Researcher: The target is ClpS, the adaptor of the ATP-dependent Clp protease, from the Bacteroidota/Chlorobiota group. Its site is a mostly helical surface, faced here by a 68-residue minibinder with three helices.

The target sequence is: MVKEKTRPSDKGQQLSSENKDLVVHNDDFNTFDFVIKTLIEVCNHEPEQAEQCTLIIHHNGKCVVRTGDYSTLEPMYREILNRGITATIE

The starting binder is: SEAEVQRMKAHLEKTARQMKAQGMTAEQIVNGLKKLFEIRKPLYTKEEQAKIKAHLDAEIARVEAAAQ

Computed backbone of the complex, before any changes:
């Protein structure tokens, strides 16, 4: 006889498709070192990644520093703002 | 150390690729690479700085040539 099976089909795929970007924007107030330190501490960047993002922010105006769902990004976003760095979730 | 110099050379190369992937112009990429060198420069001896600078100059030339 056919036996019932349990199947967690689908769903997690939509959540794993990450639909938001945490974007840090250039400003004239924060030093390179301060932005680099913030990306390492708040966004869990390795030092080289933080330097790359900081250069892109400075020279290109902004950089995506993390992707993920809102609940993942919101605490990072809030701490970045608390440090006086301009950021958005897009 | 020699390992640190090699890591810095790789960092310059990767950074240039990331800036290009962001659609940055050759001028923006060149300015960014120069800034990266200035940020890291105090971590190295004068001899190490010269090795990294030579690599920086080669990377800049590659970026500018690709923009033509």
């Amino acid at each position: 006889m056919v036996k019932e099976k349990t199947r967690p089909s689908d769903k997690g795929q939509q959540l794993s498709s990450e639909n938001k970007d945490l974007v840090v924007h250039n400003d004239d107030f924060n030093t390179f070192d301060f932005v680099i330190k913030t990306l390492i501490e708040v966004c869990n960047h390795e030092p080289e990644q933080a330097e790359q993002c900081t250069l892109i922010i400075h020279h290109n105006g902004k950089c995506v520093v993390r992707t993920g769902d809102y609940s993942t990004l919101e605490p990072m976003y809030r701490e970045i703002l608390n440090r006086g760095i301009t950021a958005t979730i897009e | 150390s020699e390992a640190e110099v090699q890591r810095m050379k790789a960092h310059l190369e990767k950074t240039a690729r990331q800036m290009k992937a962001q659609g940055m112009t050759a001028e923006q990429i060149v300015n960014g690479l120069k800034k990266l060198f200035e940020i890291r420069k105090p971590l190295y001896t004068k001899e190490e700085q010269a090795k990294i600078k030579a690599h920086l100059d080669a990377e800049i030339a590659r970026v500018e040539a690709a923009a033509q």

How do they meet?

Modeller: Binder helix 1 lies along the target's Glu48, Glu51, Gln52, Leu55 and Ile56. The following loop reaches target His59 and Asn60, and helix 2 runs back past Leu55 toward target Phe32. All structures and binding effects here are computed, not measured, and may be mistaken. Each variant is compared with the parent sequence, meaning the best binder so far.

Researcher: In helix 2, binder Leu36 rests against target Glu51 and Leu55. What does L36I do?

Modeller: Computed binding goes down, and the variant has no reliable placement on the target. Isoleucine branches closer to the backbone, which may suit this helical spot less well. Leucine stays.

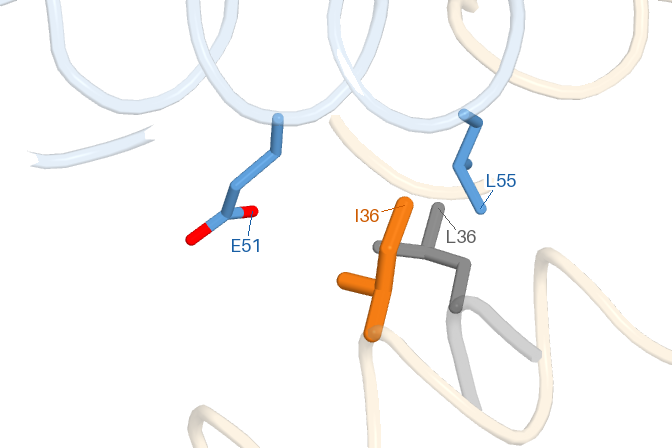
L36I beside target Glu51 and Leu55, with the old side chain gray, the new one orange and target residues blue. Only one of the repeated predictions is pictured each time, with dashes for its possible hydrogen bonds; some don't hold up in repeat predictions, and the text doesn't count them.

Researcher: Binder Lys14, in helix 1, only grazes target Gln52. What about K14N?

Modeller: It is predicted to bind better and becomes the parent sequence. Asn14 also just brushes Gln52, so the contacts do not explain the gain.

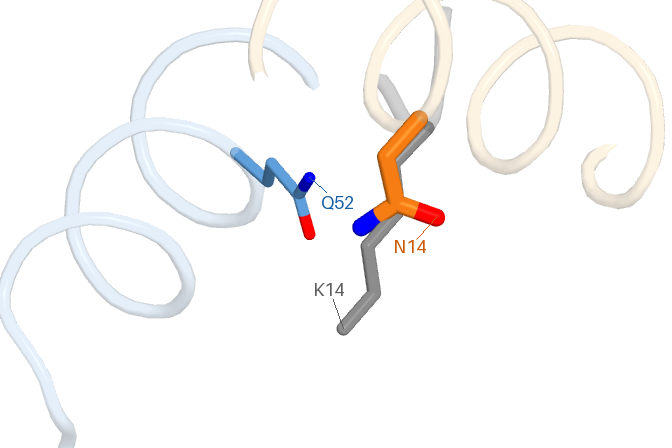
K14N near target Gln52.

Researcher: Further along that helix, binder Gln22 leans on target Ile56. How does Q22H fare?

Modeller: Computed binding goes up, and His22 is carried forward. It keeps the Ile56 contact, while binder Met19 shifts from target Leu55 to His59. The flat ring may offer isoleucine a better surface than a flexible amide does.

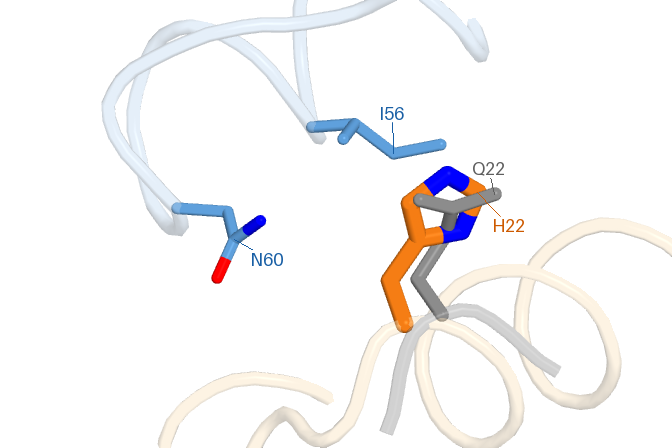
Q22H with target Ile56 and Asn60.

Researcher: Binder Arg40, in helix 2, forms salt bridges with target Glu48 and Glu51. What happens with R40E?

Modeller: There is a large predicted loss. Glu40 still touches Glu51, but the salt bridges are gone and negative charges sit close together, probably turning attraction into repulsion.

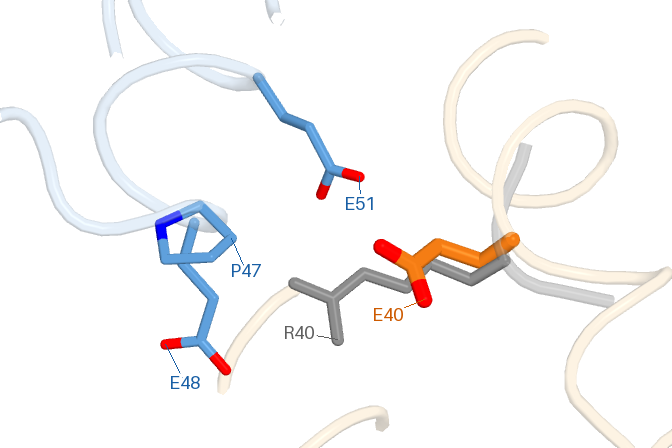
R40E with target Pro47, Glu48 and Glu51.

Researcher: Binder Gly32, also in helix 2, makes only faint contact with target Leu55 and His59. And G32Y?

Modeller: It is predicted to bind far worse, with no trustworthy bound arrangement. Glycine may let the helix approach the target closely, leaving no room for an aromatic ring.

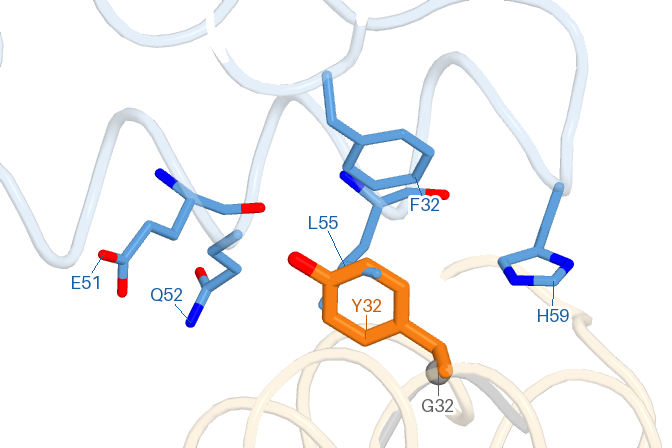
G32Y laid onto the parent's pose, with target Phe32, Glu51, Gln52, Leu55 and His59.

Researcher: Suppose binder Arg40, paired with those target glutamates, takes the substitution R40P.

Modeller: Computed binding drops sharply, and no dependable complex emerges. Proline removes the positive charge and lacks the backbone hydrogen a helix needs, so it may damage both the pairing and the helix.

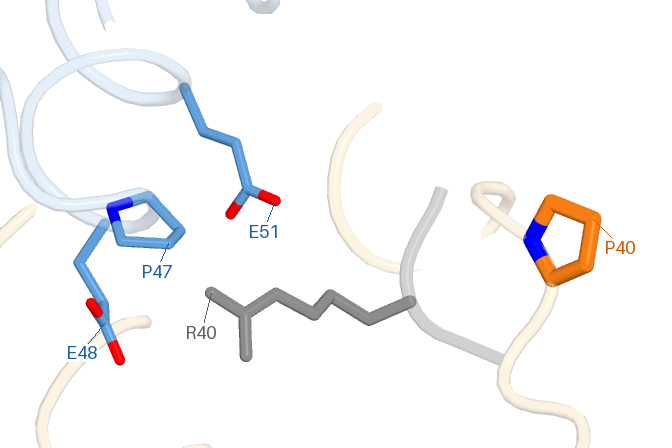
R40P laid onto the parent's pose, with target Pro47, Glu48 and Glu51.

Researcher: In helix 1, binder His11 sits against target Glu48 and hydrogen-bonds to Glu51. What does H11N give?

Modeller: A large predicted loss, with the binder's position left uncertain. Asparagine can form hydrogen bonds, but it may be too short to make this one.

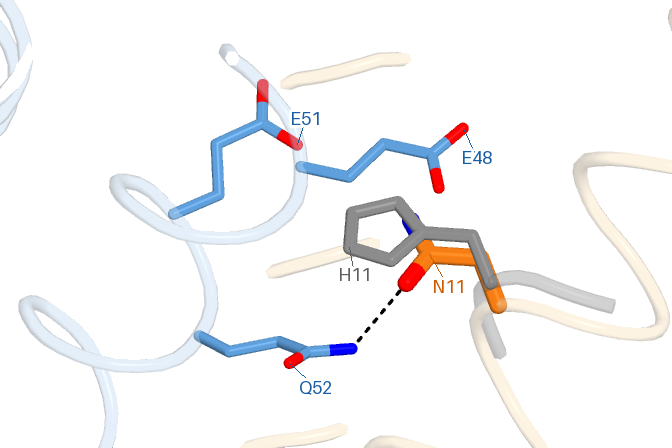
H11N with target Glu48, Glu51 and Gln52.

Researcher: Binder Gln28, in helix 2, hydrogen-bonds to the backbone of target His59. How about Q28F?

Modeller: That variant is predicted to bind worse. Phe28 lies against His59, but its side chain cannot donate a hydrogen bond, and the packing apparently does not compensate.

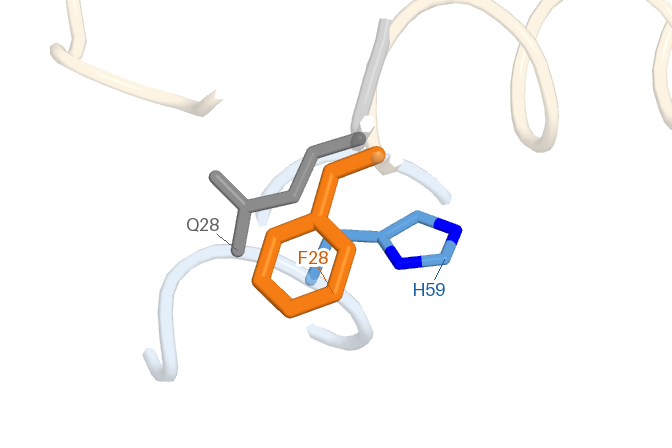
Q28F beside target His59.

Researcher: Binder Arg17, in helix 1, has no consistent contact with the target. Does R17E matter?

Modeller: Computed binding is about the same, so the parent sequence keeps arginine. Glu17 also stays clear of the target, which probably explains why the charge reversal is tolerated.

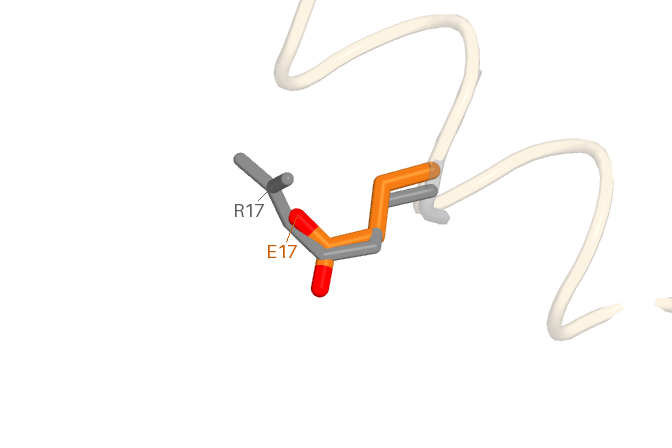
R17E, with no target residue close enough to be drawn.

Researcher: Returning to binder His11 and its contacts with target Glu48 and Glu51, what does H11F do?

Modeller: Computed binding falls steeply, and the variant finds no convincing placement. Phenylalanine offers a ring without histidine's hydrogen-bonding nitrogens. Together with H11N, this suggests that the position needs both reach and polarity.

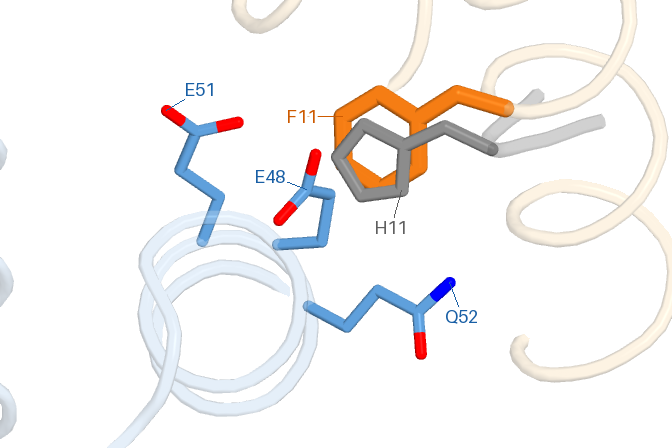
H11F with target Glu48, Glu51 and Gln52.

Researcher: Binder Gln18, in helix 1, touches target Gln52. What comes of Q18I?

Modeller: Predicted binding hardly moves, and the substitution is not kept. Ile18 still meets Gln52, and binder His11 and Thr15 gain packing there. Binder Met19 moves from target His59 to Leu55, while binder Gln28 loses its hydrogen bond and binder Lys35 its Leu55 contact. These changes may cancel out.

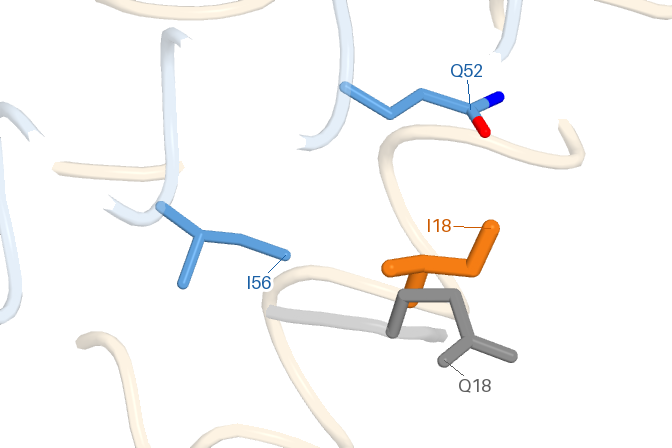
Q18I with target Gln52 and Ile56.

Researcher: In the parent sequence, Met19 of helix 1 rests on target His59. What about M19Y?

Modeller: It is predicted to bind much worse, and its bound position is unclear. Flexible methionine can probably adapt to a space that the rigid, wider tyrosine cannot fit.

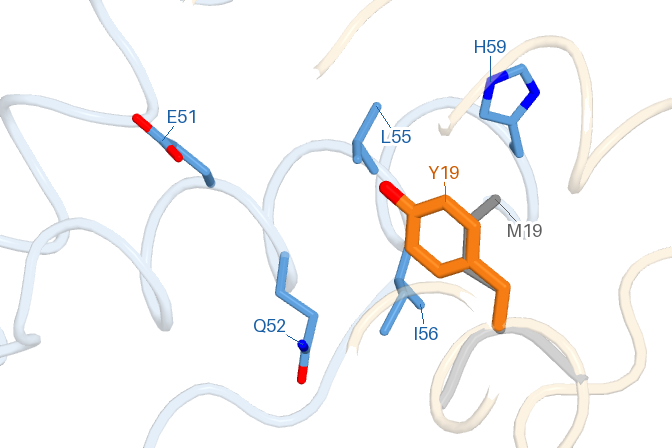
M19Y laid onto the parent's pose, with target Glu51, Gln52, Leu55, Ile56 and His59.

Researcher: Binder Lys35, in helix 2, lies across target Phe32 and Leu55. How does K35L do?

Modeller: The predicted loss is large. Leucine touches the same hydrophobic residues, but binder Gln28 loses its bond to the target His59 backbone. That bond also disappears with Q18I at no net cost, so the contacts do not fully explain this result.

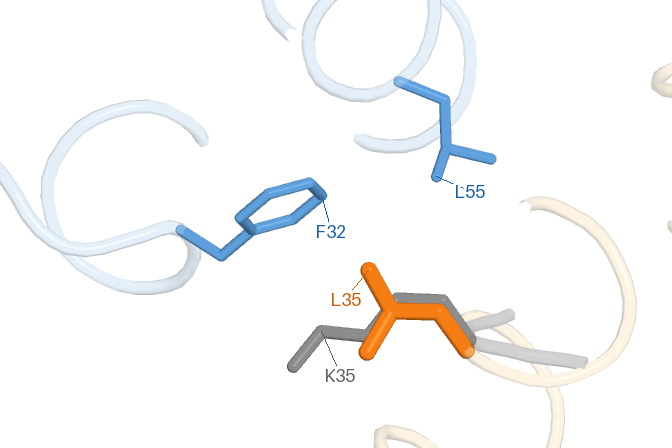
K35L with target Phe32 and Leu55.

Researcher: Binder Ala66, in helix 3, makes no lasting target contact. And A66E?

Modeller: Computed binding is essentially level, and alanine stays. Glu66 is likewise away from the interface. Binder Thr15 gains packing against target Gln52, with no evident benefit.

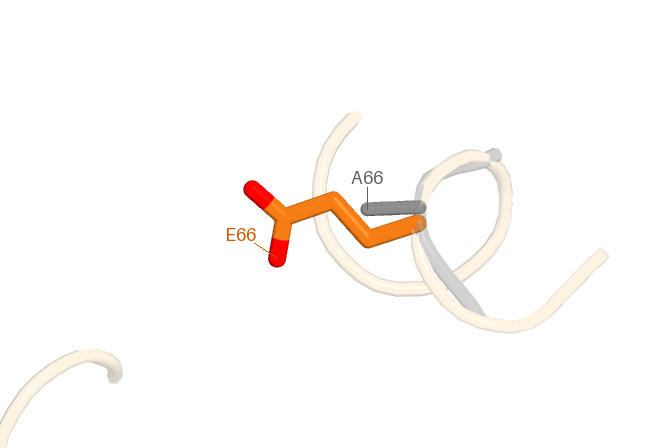
A66E, with no target residue near enough to show.

Researcher: What if binder Lys35, against target Phe32 and Leu55, is changed by K35D?

Modeller: Computed binding goes up strongly, and this becomes the parent sequence. Asp35 keeps both contacts and adds a hydrogen bond to target His59. Binder His11 and Thr15 gain packing on target Gln52 as binder Gln18 loses it. Binder Met19 and Met24 leave His59, with Met19 returning to Leu55. The new hydrogen bond is a plausible cause, since neither lysine nor leucine has a side chain that can accept one from histidine, though the repacking may contribute.

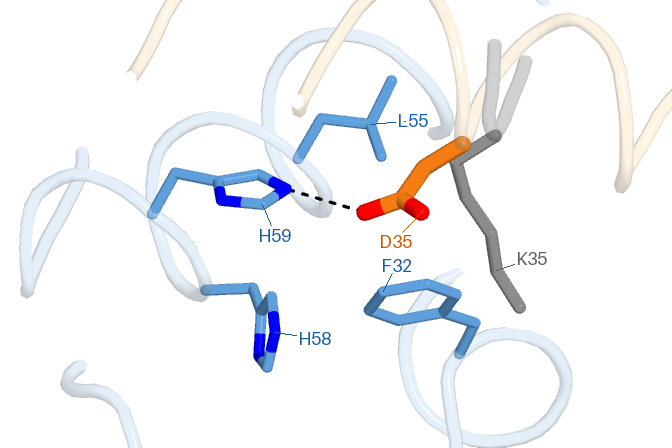
K35D with target Phe32, Leu55, His58 and His59.

Researcher: Binder His11 now touches target Glu48 and Gln52 and hydrogen-bonds to Glu51. What does H11N do in this parent sequence?

Modeller: Here too it is predicted to bind far worse. Asn11 retains only the Glu48 contact, and binder Asp35 loses touch with target Phe32. This supports the idea that asparagine cannot reach what histidine does.

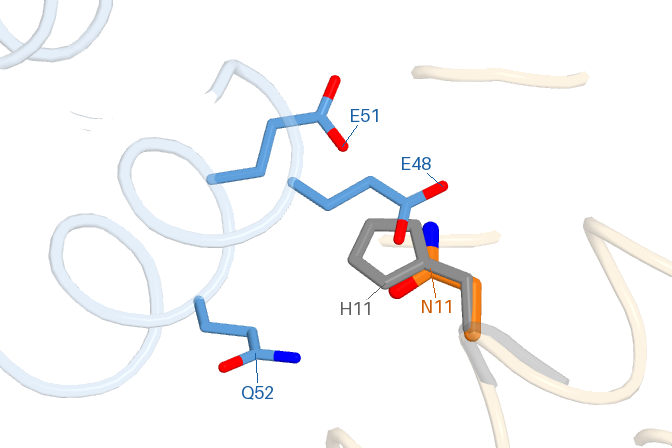
H11N in the Asp35 parent, with target Glu48, Glu51 and Gln52.

Researcher: In the loop, binder Met24 nestles against target Ile56 and Asn60. What follows from M24Q?

Modeller: A large predicted loss. Gln24 touches target His59 and Asn60 but leaves Ile56. Binder Met19 swings from target Leu55 to His59, and a backbone hydrogen bond between binder His22 and Asn60 disappears. A polar amide is probably a poor substitute for methionine against the hydrophobic Ile56.

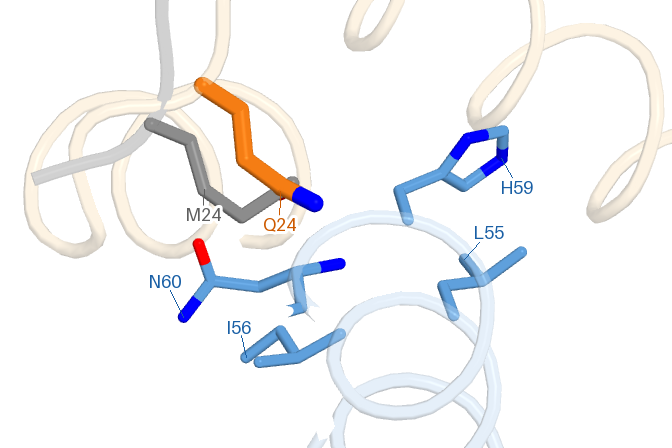
M24Q with target Leu55, Ile56, His59 and Asn60.

Researcher: Binder Glu4, early in helix 1, has no regular partner on the target. What about E4R?

Modeller: Predicted binding is roughly unchanged, and glutamate stays. Arg4 finds no partner either, so charge here seems to matter little.

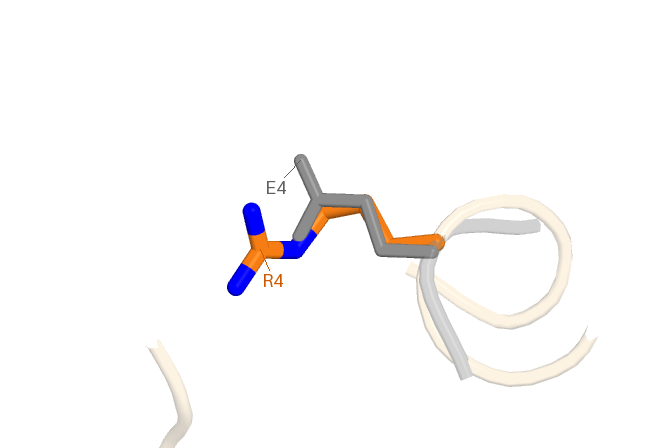
E4R, with no target residue within drawing range.

Researcher: Which variant ranks best overall?

Modeller: The one carrying K14N, Q22H and K35D. It is predicted to bind far better than the starting binder, and its interface is modelled with confidence.

Its sequence is: SEAEVQRMKAHLENTARQMKAHGMTAEQIVNGLKDLFEIRKPLYTKEEQAKIKAHLDAEIARVEAAAQ

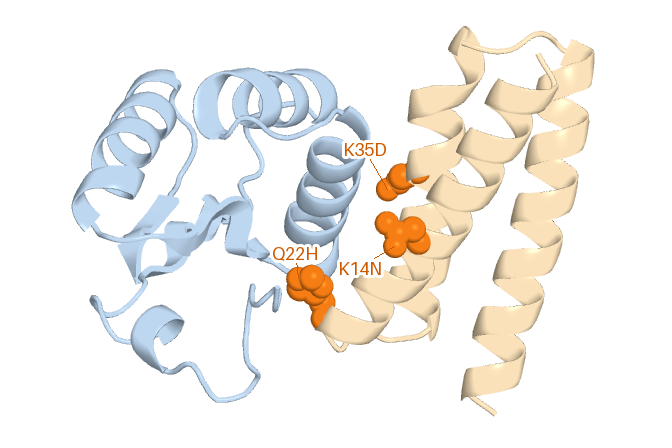
The whole final complex, with the target pale blue, the binder pale orange and side chains that differ from the start as orange spheres.

Researcher: What does this target want from a binder?

Modeller: The predictions favor a hydrophobic middle with matched polar groups on either side. In the middle, binder Met19 and Leu36 cover target Leu55, binder His22 and Met24 cover target Ile56, and binder Ile39 meets target Phe32 alongside them. Flexible, nonpolar methionine is favored at binder positions 19 and 24, and leucine over isoleucine at 36.

On the acidic side, target Glu51 is best served by a hydrogen-bonding ring at binder position 11 and a positive arginine at 40, while binder Thr15 hydrogen-bonds to target Gln52. On the other side, target His59 favors a short hydrogen-bond acceptor, aspartate, at binder position 35, and a donor for its backbone, glutamine, at 28. Asparagine is preferred to lysine at binder position 14, for no clear reason.

The predictions argue against bulky rings at binder positions 19 and 32, negative charge or proline at 40, an amide at 11 or 24, and purely hydrophobic replacements at 11, 28 and 35. Charge changes away from the interface, at 4, 17 and 66, make little computed difference.